The binder covers a patch on the omega subunit of DNA-directed RNA polymerase from Shewanella frigidimarina, where a loop with exposed backbone and a methionine lies beside two leucines and a largely polar, acidic helical face. The binder is a 115-residue nanobody. All structures and outcomes described here are computational predictions, with no experimental measurement behind them.

Target sequence: MARVTVEDAVNKIGNRFDMILVAARRARQIAVQGKEPMVDEMNDKPTVVALREIELGLVTSNTLDADERQTVREREAAEIAAVAAIAEGRVL

Starting nanobody sequence: QVQLQESGGGLVQAGGSLRLSCAASGSILGDYPVTWYRQAPGKQREWVATMNSEGETQYASSVEGRFTLSRDNAKNTVYLQMNSLKPEDTAVYYCNLQLNGRFYWGQGTQVTVSS

Here is the predicted structure of the unmutated complex.
Amino acid sequence: MARVTVEDAVNKIGNRFDMILVAARRARQIAVQGKEPMVDEMNDKPTVVALREIELGLVTSNTLDADERQTVREREAAEIAAVAAIAEGRVL
Amino acid sequence: QVQLQESGGGLVQAGGSLRLSCAASGSILGDYPVTWYRQAPGKQREWVATMNSEGETQYASSVEGRFTLSRDNAKNTVYLQMNSLKPEDTAVYYCNLQLNGRFYWGQGTQVTVSS
Repeated sequence: MARVTVEDAVNKIGNRFDMILVAARRARQIAVQGKEPMVDEMNDKPTVVALREIELGLVTSNTLDADERQTVREREAAEIAAVAAIAEGRVL
Repeated sequence: QVQLQESGGGLVQAGGSLRLSCAASGSILGDYPVTWYRQAPGKQREWVATMNSEGETQYASSVEGRFTLSRDNAKNTVYLQMNSLKPEDTAVYYCNLQLNGRFYWGQGTQVTVSS
């Protein structure tokens, strides 16, 4: 049986706090921003719903960060396309 | 840009079956999470079923035992097989794909179950 060191225990505690922070961020998406849950809500609080999503691998800090970055990229791409359409219309 | 195409909706009598498809355009490799929702007129959008990247599935209690998710990796398509349909299943069905941390929605497909 492998022995768990003090350093391993601290890493597990840190990972649990990181998980709680990810869950709180996701819960805000559901409760405040109206984002769609990906699991049965079961009349649970949004933080419990988020934890179940995390357990299934549906939500991570990376997916939350990627969602925000994609929103910014979509806004920027739409602005670039609008500018390009104006420039092409000018050539007419 | 990745676009979703939902298909397979239609009019069916109670007790009938339909198979919905959710296909993503573009180059897609590997397994990705998919979630199905439905929205009946005047009601809030309701979670129906989820398949995670490992192929594990969960279903709403209202559809468990009647609906089955499956994936055809060769076609990059996820299917929702709907059996023993009830008038209460009448709704617009939406799929949501999670690909590379991004979420993609289809425009929905209408399912109408007559009594």

Residues are numbered sequentially along each chain, not by an antibody convention. In the starting model, the nanobody's framework meets the target loop: Tyr37 and Arg45 lie against target Glu36, Arg45 forms a salt bridge with it, and Tyr37 hydrogen-bonds to the backbone of target Pro37. Trp47 covers target Met38, Val39 and Asp40 and bonds to the Met38 backbone. The binding loops CDR1, CDR2 and CDR3 add contacts around target Met38, Leu56 and Leu58. Each trial is made from, and compared with, the best design so far.

Trial 1 combines Gly101Arg and Arg102Val in CDR3 and comes out behind in the prediction. Originally, Gly101 only grazes target Thr63, Ala66 and Asp67, and Arg102 brushes target Gln70. The variant cannot be placed reliably on the target, so its new contacts are unknown, and such light original contacts do not explain the setback.

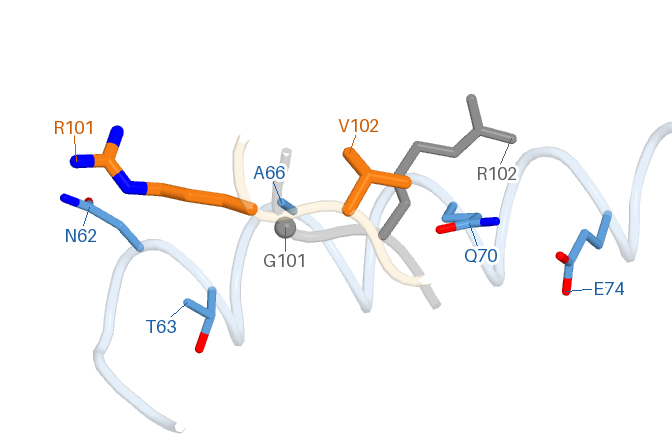
Gly101Arg and Arg102Val near target Thr63, Ala66, Gln70 and Glu74, with old side chains gray, new ones orange and target residues blue. Dashes in these pictures mark polar contacts in a single prediction; the text follows the consensus of the predictions, so the two can differ.

In trial 2, Asn52Ile and Gly101Thr are strongly disfavored by the calculation. Asn52, in CDR2, hydrogen-bonds to the backbone of target Leu56, which an isoleucine side chain cannot do. Threonine also adds a branched side chain where glycine sits near the helix. Either could matter, but no dependable pose emerges.

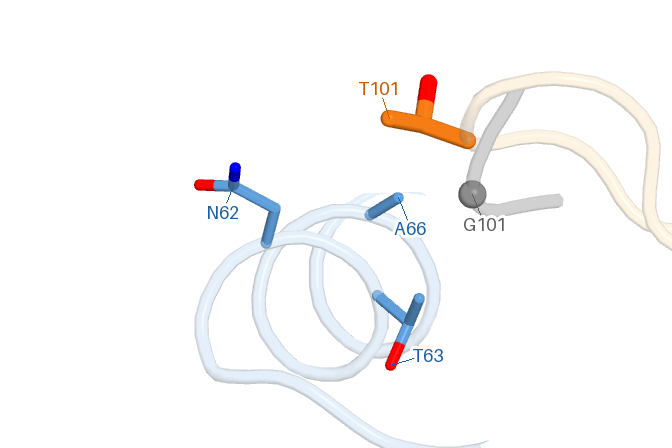
Gly101Thr beside target Asn62, Thr63 and Ala66.

Trial 3 introduces Thr35Ser in CDR1 and Phe103Tyr in CDR3, and the modelled interface deteriorates sharply. Both original residues rest against target Met38, with Phe103 also reaching target Asp67. Removing a methyl group and adding a hydroxyl may make the methionine's surroundings less suitable, although the variant's position is too uncertain to confirm this.

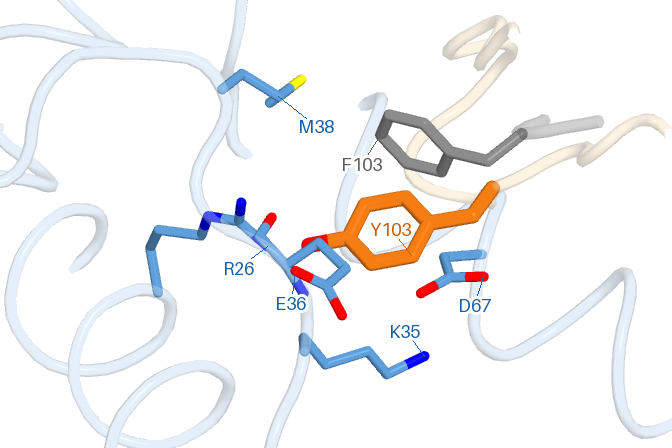
Phe103Tyr, overlaid on the earlier pose, near target Lys35, Glu36, Met38 and Asp67.

The CDR3 substitutions of trial 4, Gln98Trp and Arg102His, are expected to hurt considerably. Gln98 hydrogen-bonds to the backbone of target Leu58, and a bulky indole may not fit where that flexible amide does. Histidine gives up the reach and most of the charge of Arg102. The calculation settles on no trustworthy arrangement.

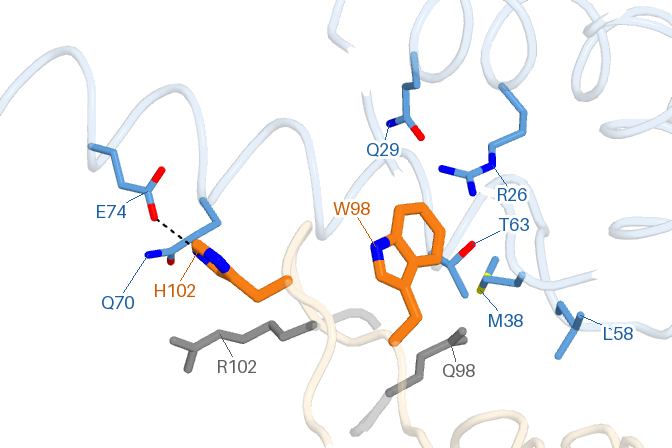
Gln98Trp and Arg102His with target Met38, Leu58, Thr63, Gln70 and Glu74.

With Asn52Val and Arg102Thr, trial 5 falls far behind in the prediction. Valine, like isoleucine, lacks a polar group for the backbone of target Leu56, while threonine is much shorter than the arginine that brushes target Gln70. The placement is again unresolved, so the lost hydrogen bond is only a candidate explanation.

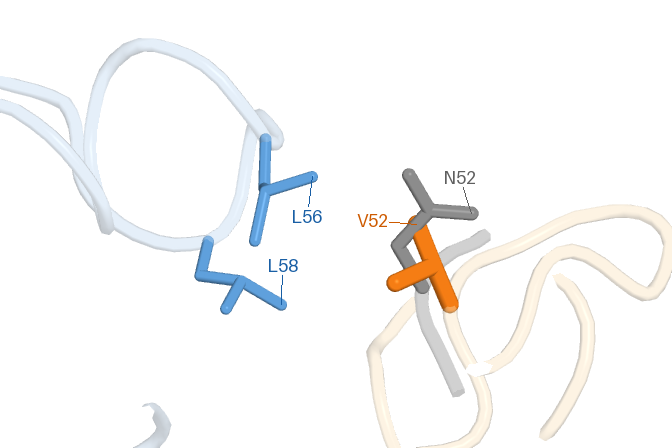
Asn52Val, overlaid on the earlier pose, beside target Leu56 and Leu58.

Trial 6 pairs Thr50Ile with Phe103Trp and is heavily disfavored by the calculation. Thr50, in CDR2, both hydrogen-bonds to the backbone of target Met38 and leans on target Leu58. Isoleucine keeps the branched shape without the hydroxyl, and tryptophan enlarges the ring next to Met38. No convincing pose is available to separate these effects.

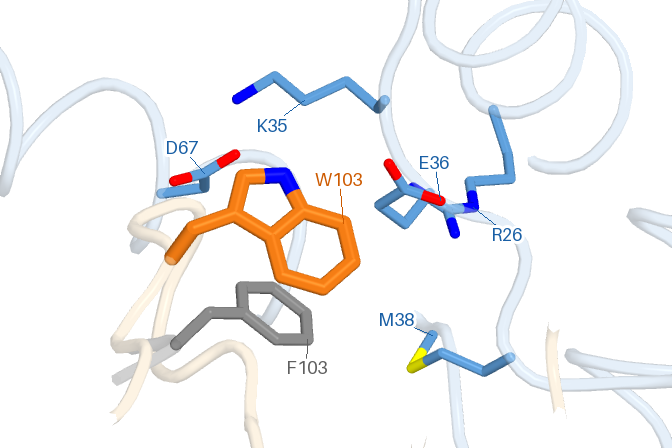
Phe103Trp, overlaid on the earlier pose, near target Lys35, Glu36, Met38 and Asp67.

In trial 7, the CDR2 substitutions Ser53Ala and Gln58Glu come out behind in the prediction. Ser53 has no persistent contact with the target, and the nanobody's Gln58 only skims target Val39 and Leu56. The variant has no reliable placement, and these contacts offer no clear cause.

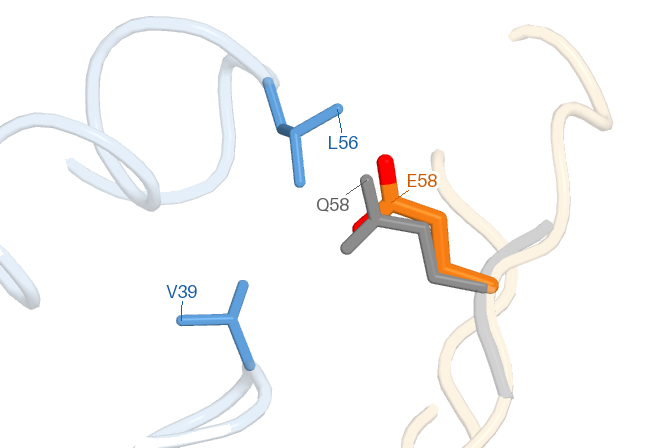
Gln58Glu, overlaid on the earlier pose, beside target Val39 and Leu56.

Trial 8 makes Asn52Arg and Phe103Met, which together are expected to hurt substantially. Arginine can donate hydrogen bonds, but it may be too long to meet the backbone of target Leu56 as asparagine does. Methionine replaces the flat ring against target Met38 and Asp67 with a flexible chain. The resulting contacts cannot be determined.

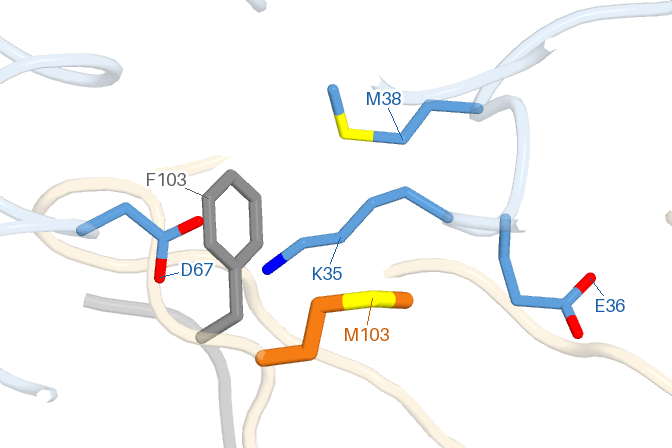
Phe103Met, overlaid on the earlier pose, near target Lys35, Glu36, Met38 and Asp67.

Trial 9 combines Thr35Met and Gln98Asn, and the modelled interface improves. Met35 lies against target Met38, as threonine did, but offers a longer, pliable nonpolar side chain. Asn98 keeps the hydrogen bond to the backbone of target Leu58 and now also touches Met38. Elsewhere, the nanobody's Gln58 settles against target Leu56, while Arg45 loses its packing against target Glu36. A snugger fit around Met38 is a plausible reason for the gain, though neither substitution can be credited alone. Both are carried forward in the new best design so far.

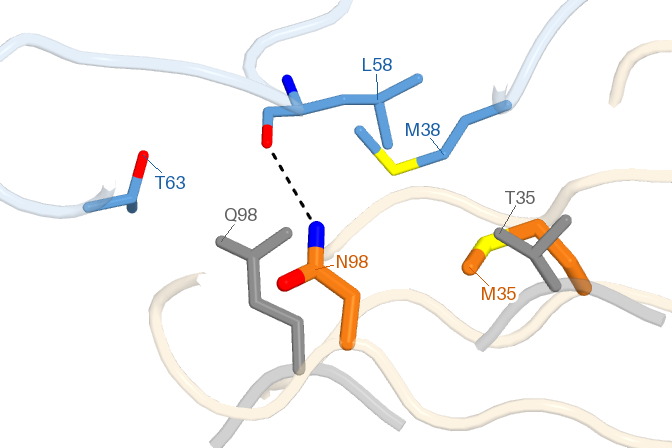
Thr35Met and Gln98Asn with target Met38, Leu58 and Thr63.

In trial 10, Gly30Ser in CDR1 and Leu99Val in CDR3 are strongly disfavored by the calculation, which finds no secure pose. Neither original residue makes lasting contact with the target, so the contacts do not explain the result. An effect on the shape of the loops is possible.

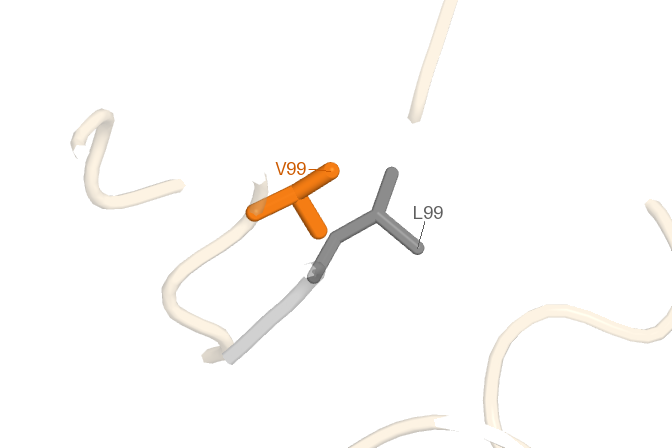
Leu99Val, overlaid on the earlier pose, with no target residue close enough to be drawn.

Trial 11 brings together Gln58Glu and Phe103Asp and comes out ahead in the prediction. Glu58 rests on target Leu56 just as glutamine did. Phe103 lay against target Met38, whereas Asp103 has no lasting target contact, and Asn98 loses its hydrogen bond to the backbone of target Leu58. These changes do not account for the gain. Gln58Glu was also part of the disfavored pair in trial 7, so its effect may depend on context, or Phe103Asp may act indirectly through CDR3. Both substitutions are kept, and this becomes the best design so far.

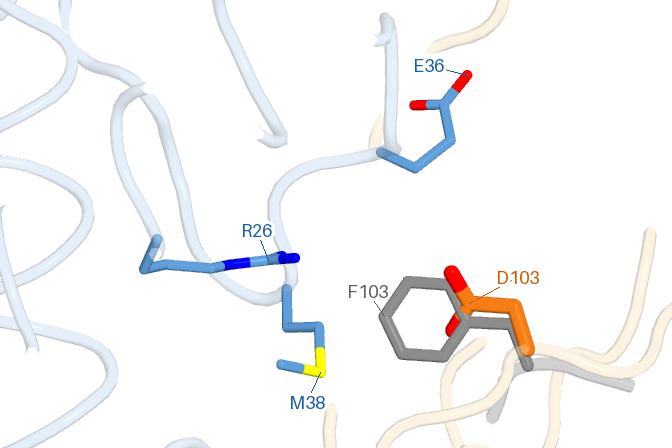
Phe103Asp with target Arg26, Glu36 and Met38.

With Gly101Pro and Arg102Ile in trial 12, the modelled interface deteriorates markedly. In the best design so far, Arg102 is now closely engaged with the target helix, forming salt bridges with Asp67 and Glu74, a hydrogen bond to Thr71 and packing against Gln70. Isoleucine retains only the Gln70 contact. Pro101 presses on target Ala66 and Gln70, and Asn100 gains packing on target Thr63 and hydrogen bonds to its backbone and to Asp67, while Asn98 leaves target Met38. The added contacts apparently do not compensate for losses that include the arginine's charge pairing.

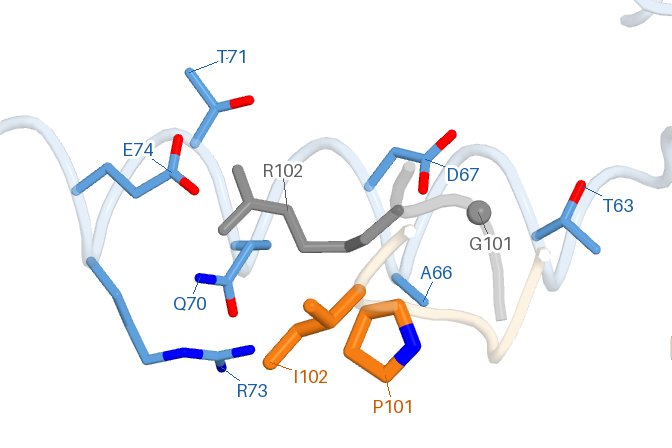
Gly101Pro and Arg102Ile against target Ala66, Asp67, Gln70, Thr71 and Glu74.

Trial 13 joins Asn52Gln to Arg102Ile and lands far behind in the prediction. Glutamine preserves the amide that bonds to the backbone of target Leu56, but an extra methylene may displace it. Isoleucine again removes the positive charge facing target Asp67 and Glu74. This time no credible pose is obtained.

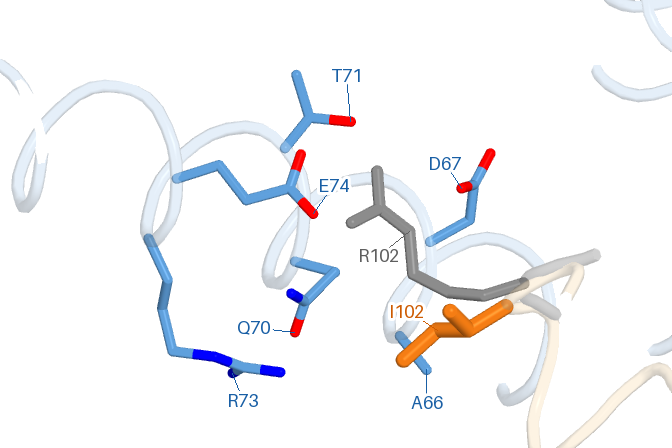
Arg102Ile near target Asp67, Gln70, Thr71 and Glu74.

In trial 14, Thr50Val and Asn100Ser are expected to hurt greatly. Valine is nearly the same shape as threonine and still packs against target Leu58, but the hydrogen bond to the backbone of target Met38 disappears. Ser100 grazes target Thr63, Ala66 and Asp67 just as asparagine did. The missing hydroxyl at position 50 is therefore the likelier cause, consistent with trial 6, although it is not tested alone.

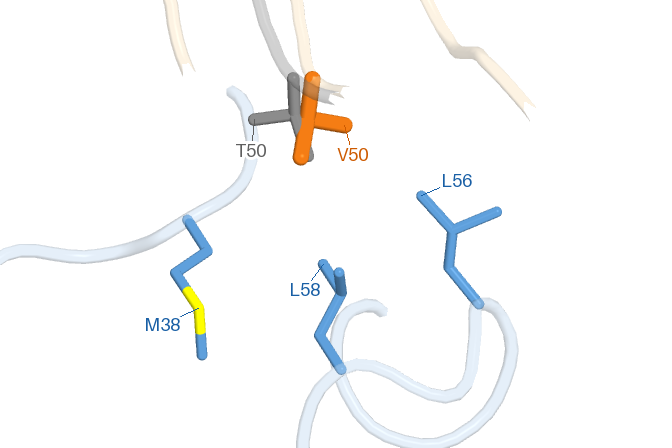
Thr50Val among target Met38, Leu56 and Leu58.

Trial 15, with Met35Trp and Asn100Thr, is strongly disfavored by the calculation. A rigid indole may be too large for the space that Met35 fills against target Met38, while Asn100 has only glancing contact with the helix to lose. Crowding remains an inference, since the variant is not placed with confidence.

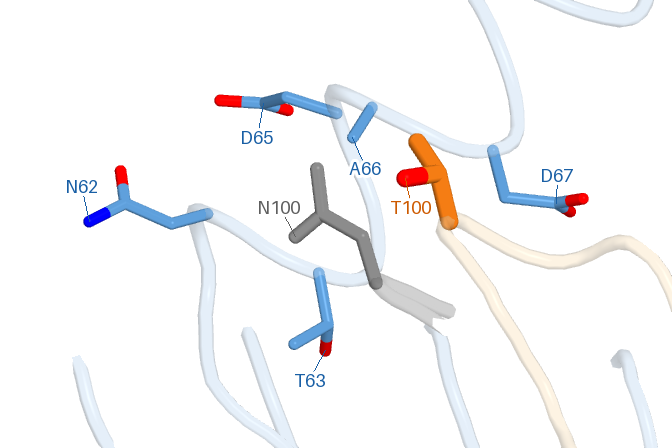
Asn100Thr, overlaid on the earlier pose, near target Thr63, Ala66 and Asp67.

Trial 16 makes Asn100Tyr and Arg102Lys, and the modelled interface deteriorates steeply. Tyr100 comes closer to the helix than asparagine, packing against target Ala66 and forming a backbone-to-backbone hydrogen bond with target Asp67. Lys102 keeps the salt bridge to target Glu74 but loses the arginine's contacts with Asp67, Gln70 and Thr71. This suggests that charge alone is insufficient, and that arginine's broad guanidinium group suits a surface with several polar partners.

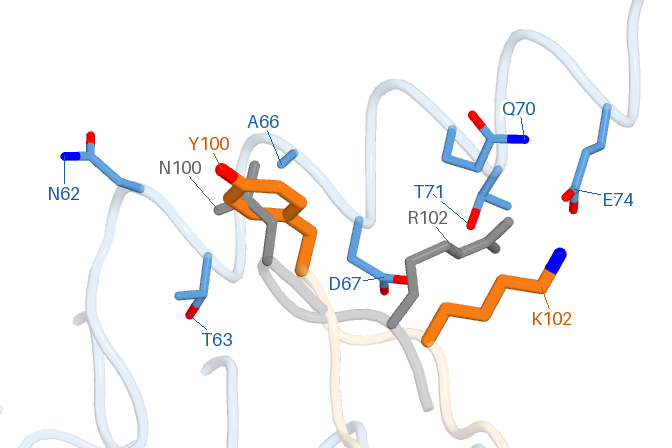
Asn100Tyr and Arg102Lys against target Ala66, Asp67, Gln70, Thr71 and Glu74.

In trial 17, Met35Thr and Asp103Asn come out far behind in the prediction, without a reliable pose. The first restores the shorter starting residue beside target Met38, and the second neutralizes a side chain that has no stable target contact. The result fits a preference for methionine at position 35, but an indirect role for the charge of Asp103 is also possible.

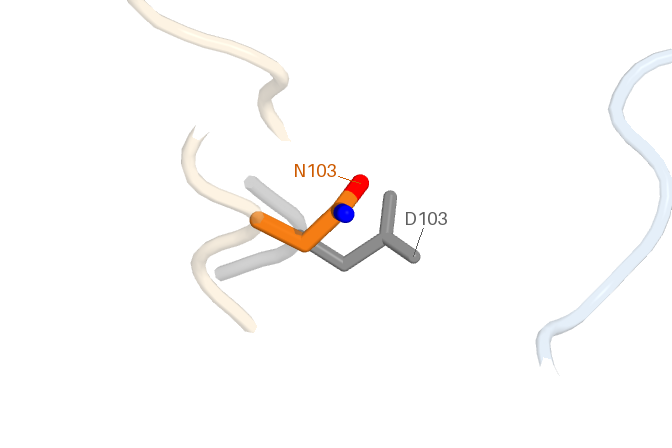
Asp103Asn, overlaid on the earlier pose, with no target residue close enough to be drawn.

Trial 18 pairs Asn52His with Asn100Thr and is expected to hurt severely. Histidine is polar, but its ring may not reproduce the geometry of the asparagine's bond to the backbone of target Leu56. Threonine again replaces a residue that only skims the helix. The variant's placement is uncertain, and either substitution could be responsible.

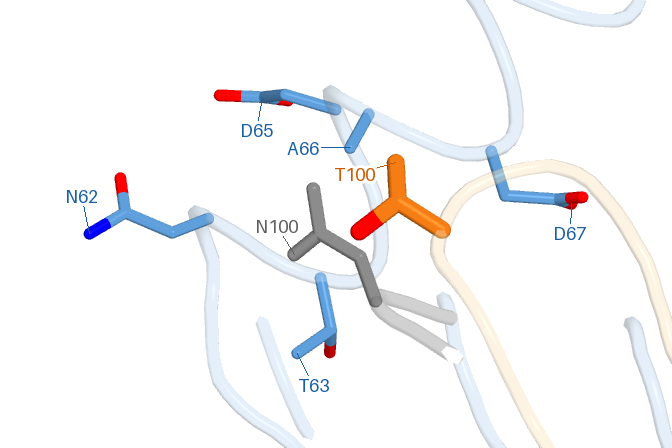
Asn100Thr, overlaid on the earlier pose, beside target Asn62, Thr63, Ala66 and Asp67.

Pro33Tyr and Gly101Lys, in trial 19, are heavily disfavored by the calculation. Pro33, in CDR1, sits against target Leu58, and Gly101 lightly touches target Lys35, Thr63 and Asp67. Both substitutions add bulk and change the freedom of a loop backbone, which may disturb the fit, but no dependable pose shows how.

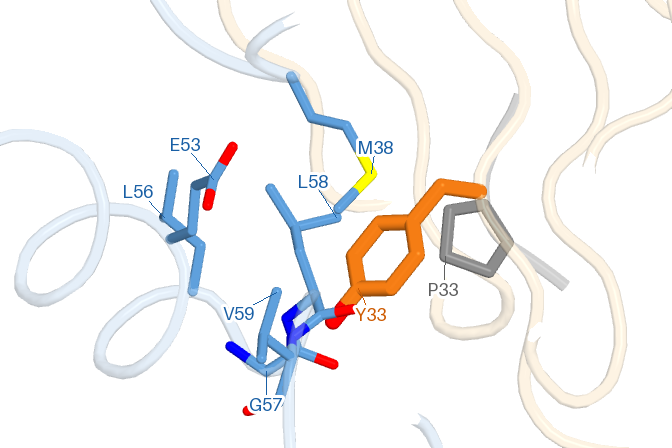
Pro33Tyr, overlaid on the earlier pose, near target Met38, Leu56, Gly57 and Leu58.

The best design overall is that of trial 11, carrying Thr35Met, Gln58Glu, Gln98Asn and Phe103Asp. It comes out far ahead of the starting nanobody in the prediction, and its modelled interface is moderately confident.

Final nanobody sequence: QVQLQESGGGLVQAGGSLRLSCAASGSILGDYPVMWYRQAPGKQREWVATMNSEGETEYASSVEGRFTLSRDNAKNTVYLQMNSLKPEDTAVYYCNLNLNGRDYWGQGTQVTVSS

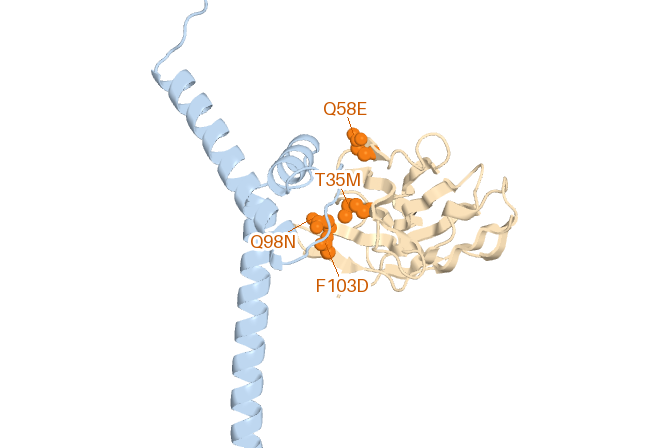
The whole final complex, with the target pale blue, the binder pale orange and the side chains that differ from the start as orange spheres.

The predictions favor a binder that surrounds target Met38 and supplies polar partners for the exposed backbone nearby. Met35, Trp47 and Asn98 enclose the methionine, with a flexible nonpolar side chain preferred at position 35 and a small amide at 98. Tyr37, Trp47, Thr50 and Asn52 provide the backbone hydrogen bonds, so position 50 appears to need its hydroxyl and position 52 its short amide. Pro33 and Thr50 cover target Leu58, the nanobody's Glu58 rests on target Leu56, and Tyr37 and Trp105 flank target Glu36. On the acidic helix, the predictions favor arginine at position 102, spanning target Asp67 and Glu74, with glycine before it and aspartate after it, although the contacts do not explain the aspartate.

The calculation disfavors designs that place large aromatic rings at positions 33, 35 or 98, remove the polar group at 50, replace Asn52 or Gly101, or exchange Arg102, even for lysine. Extra contacts from positions 100 and 101 do not appear to make up for that arginine. Because every trial changes two residues, these preferences are inferred from pairs of substitutions and remain provisional for any single position.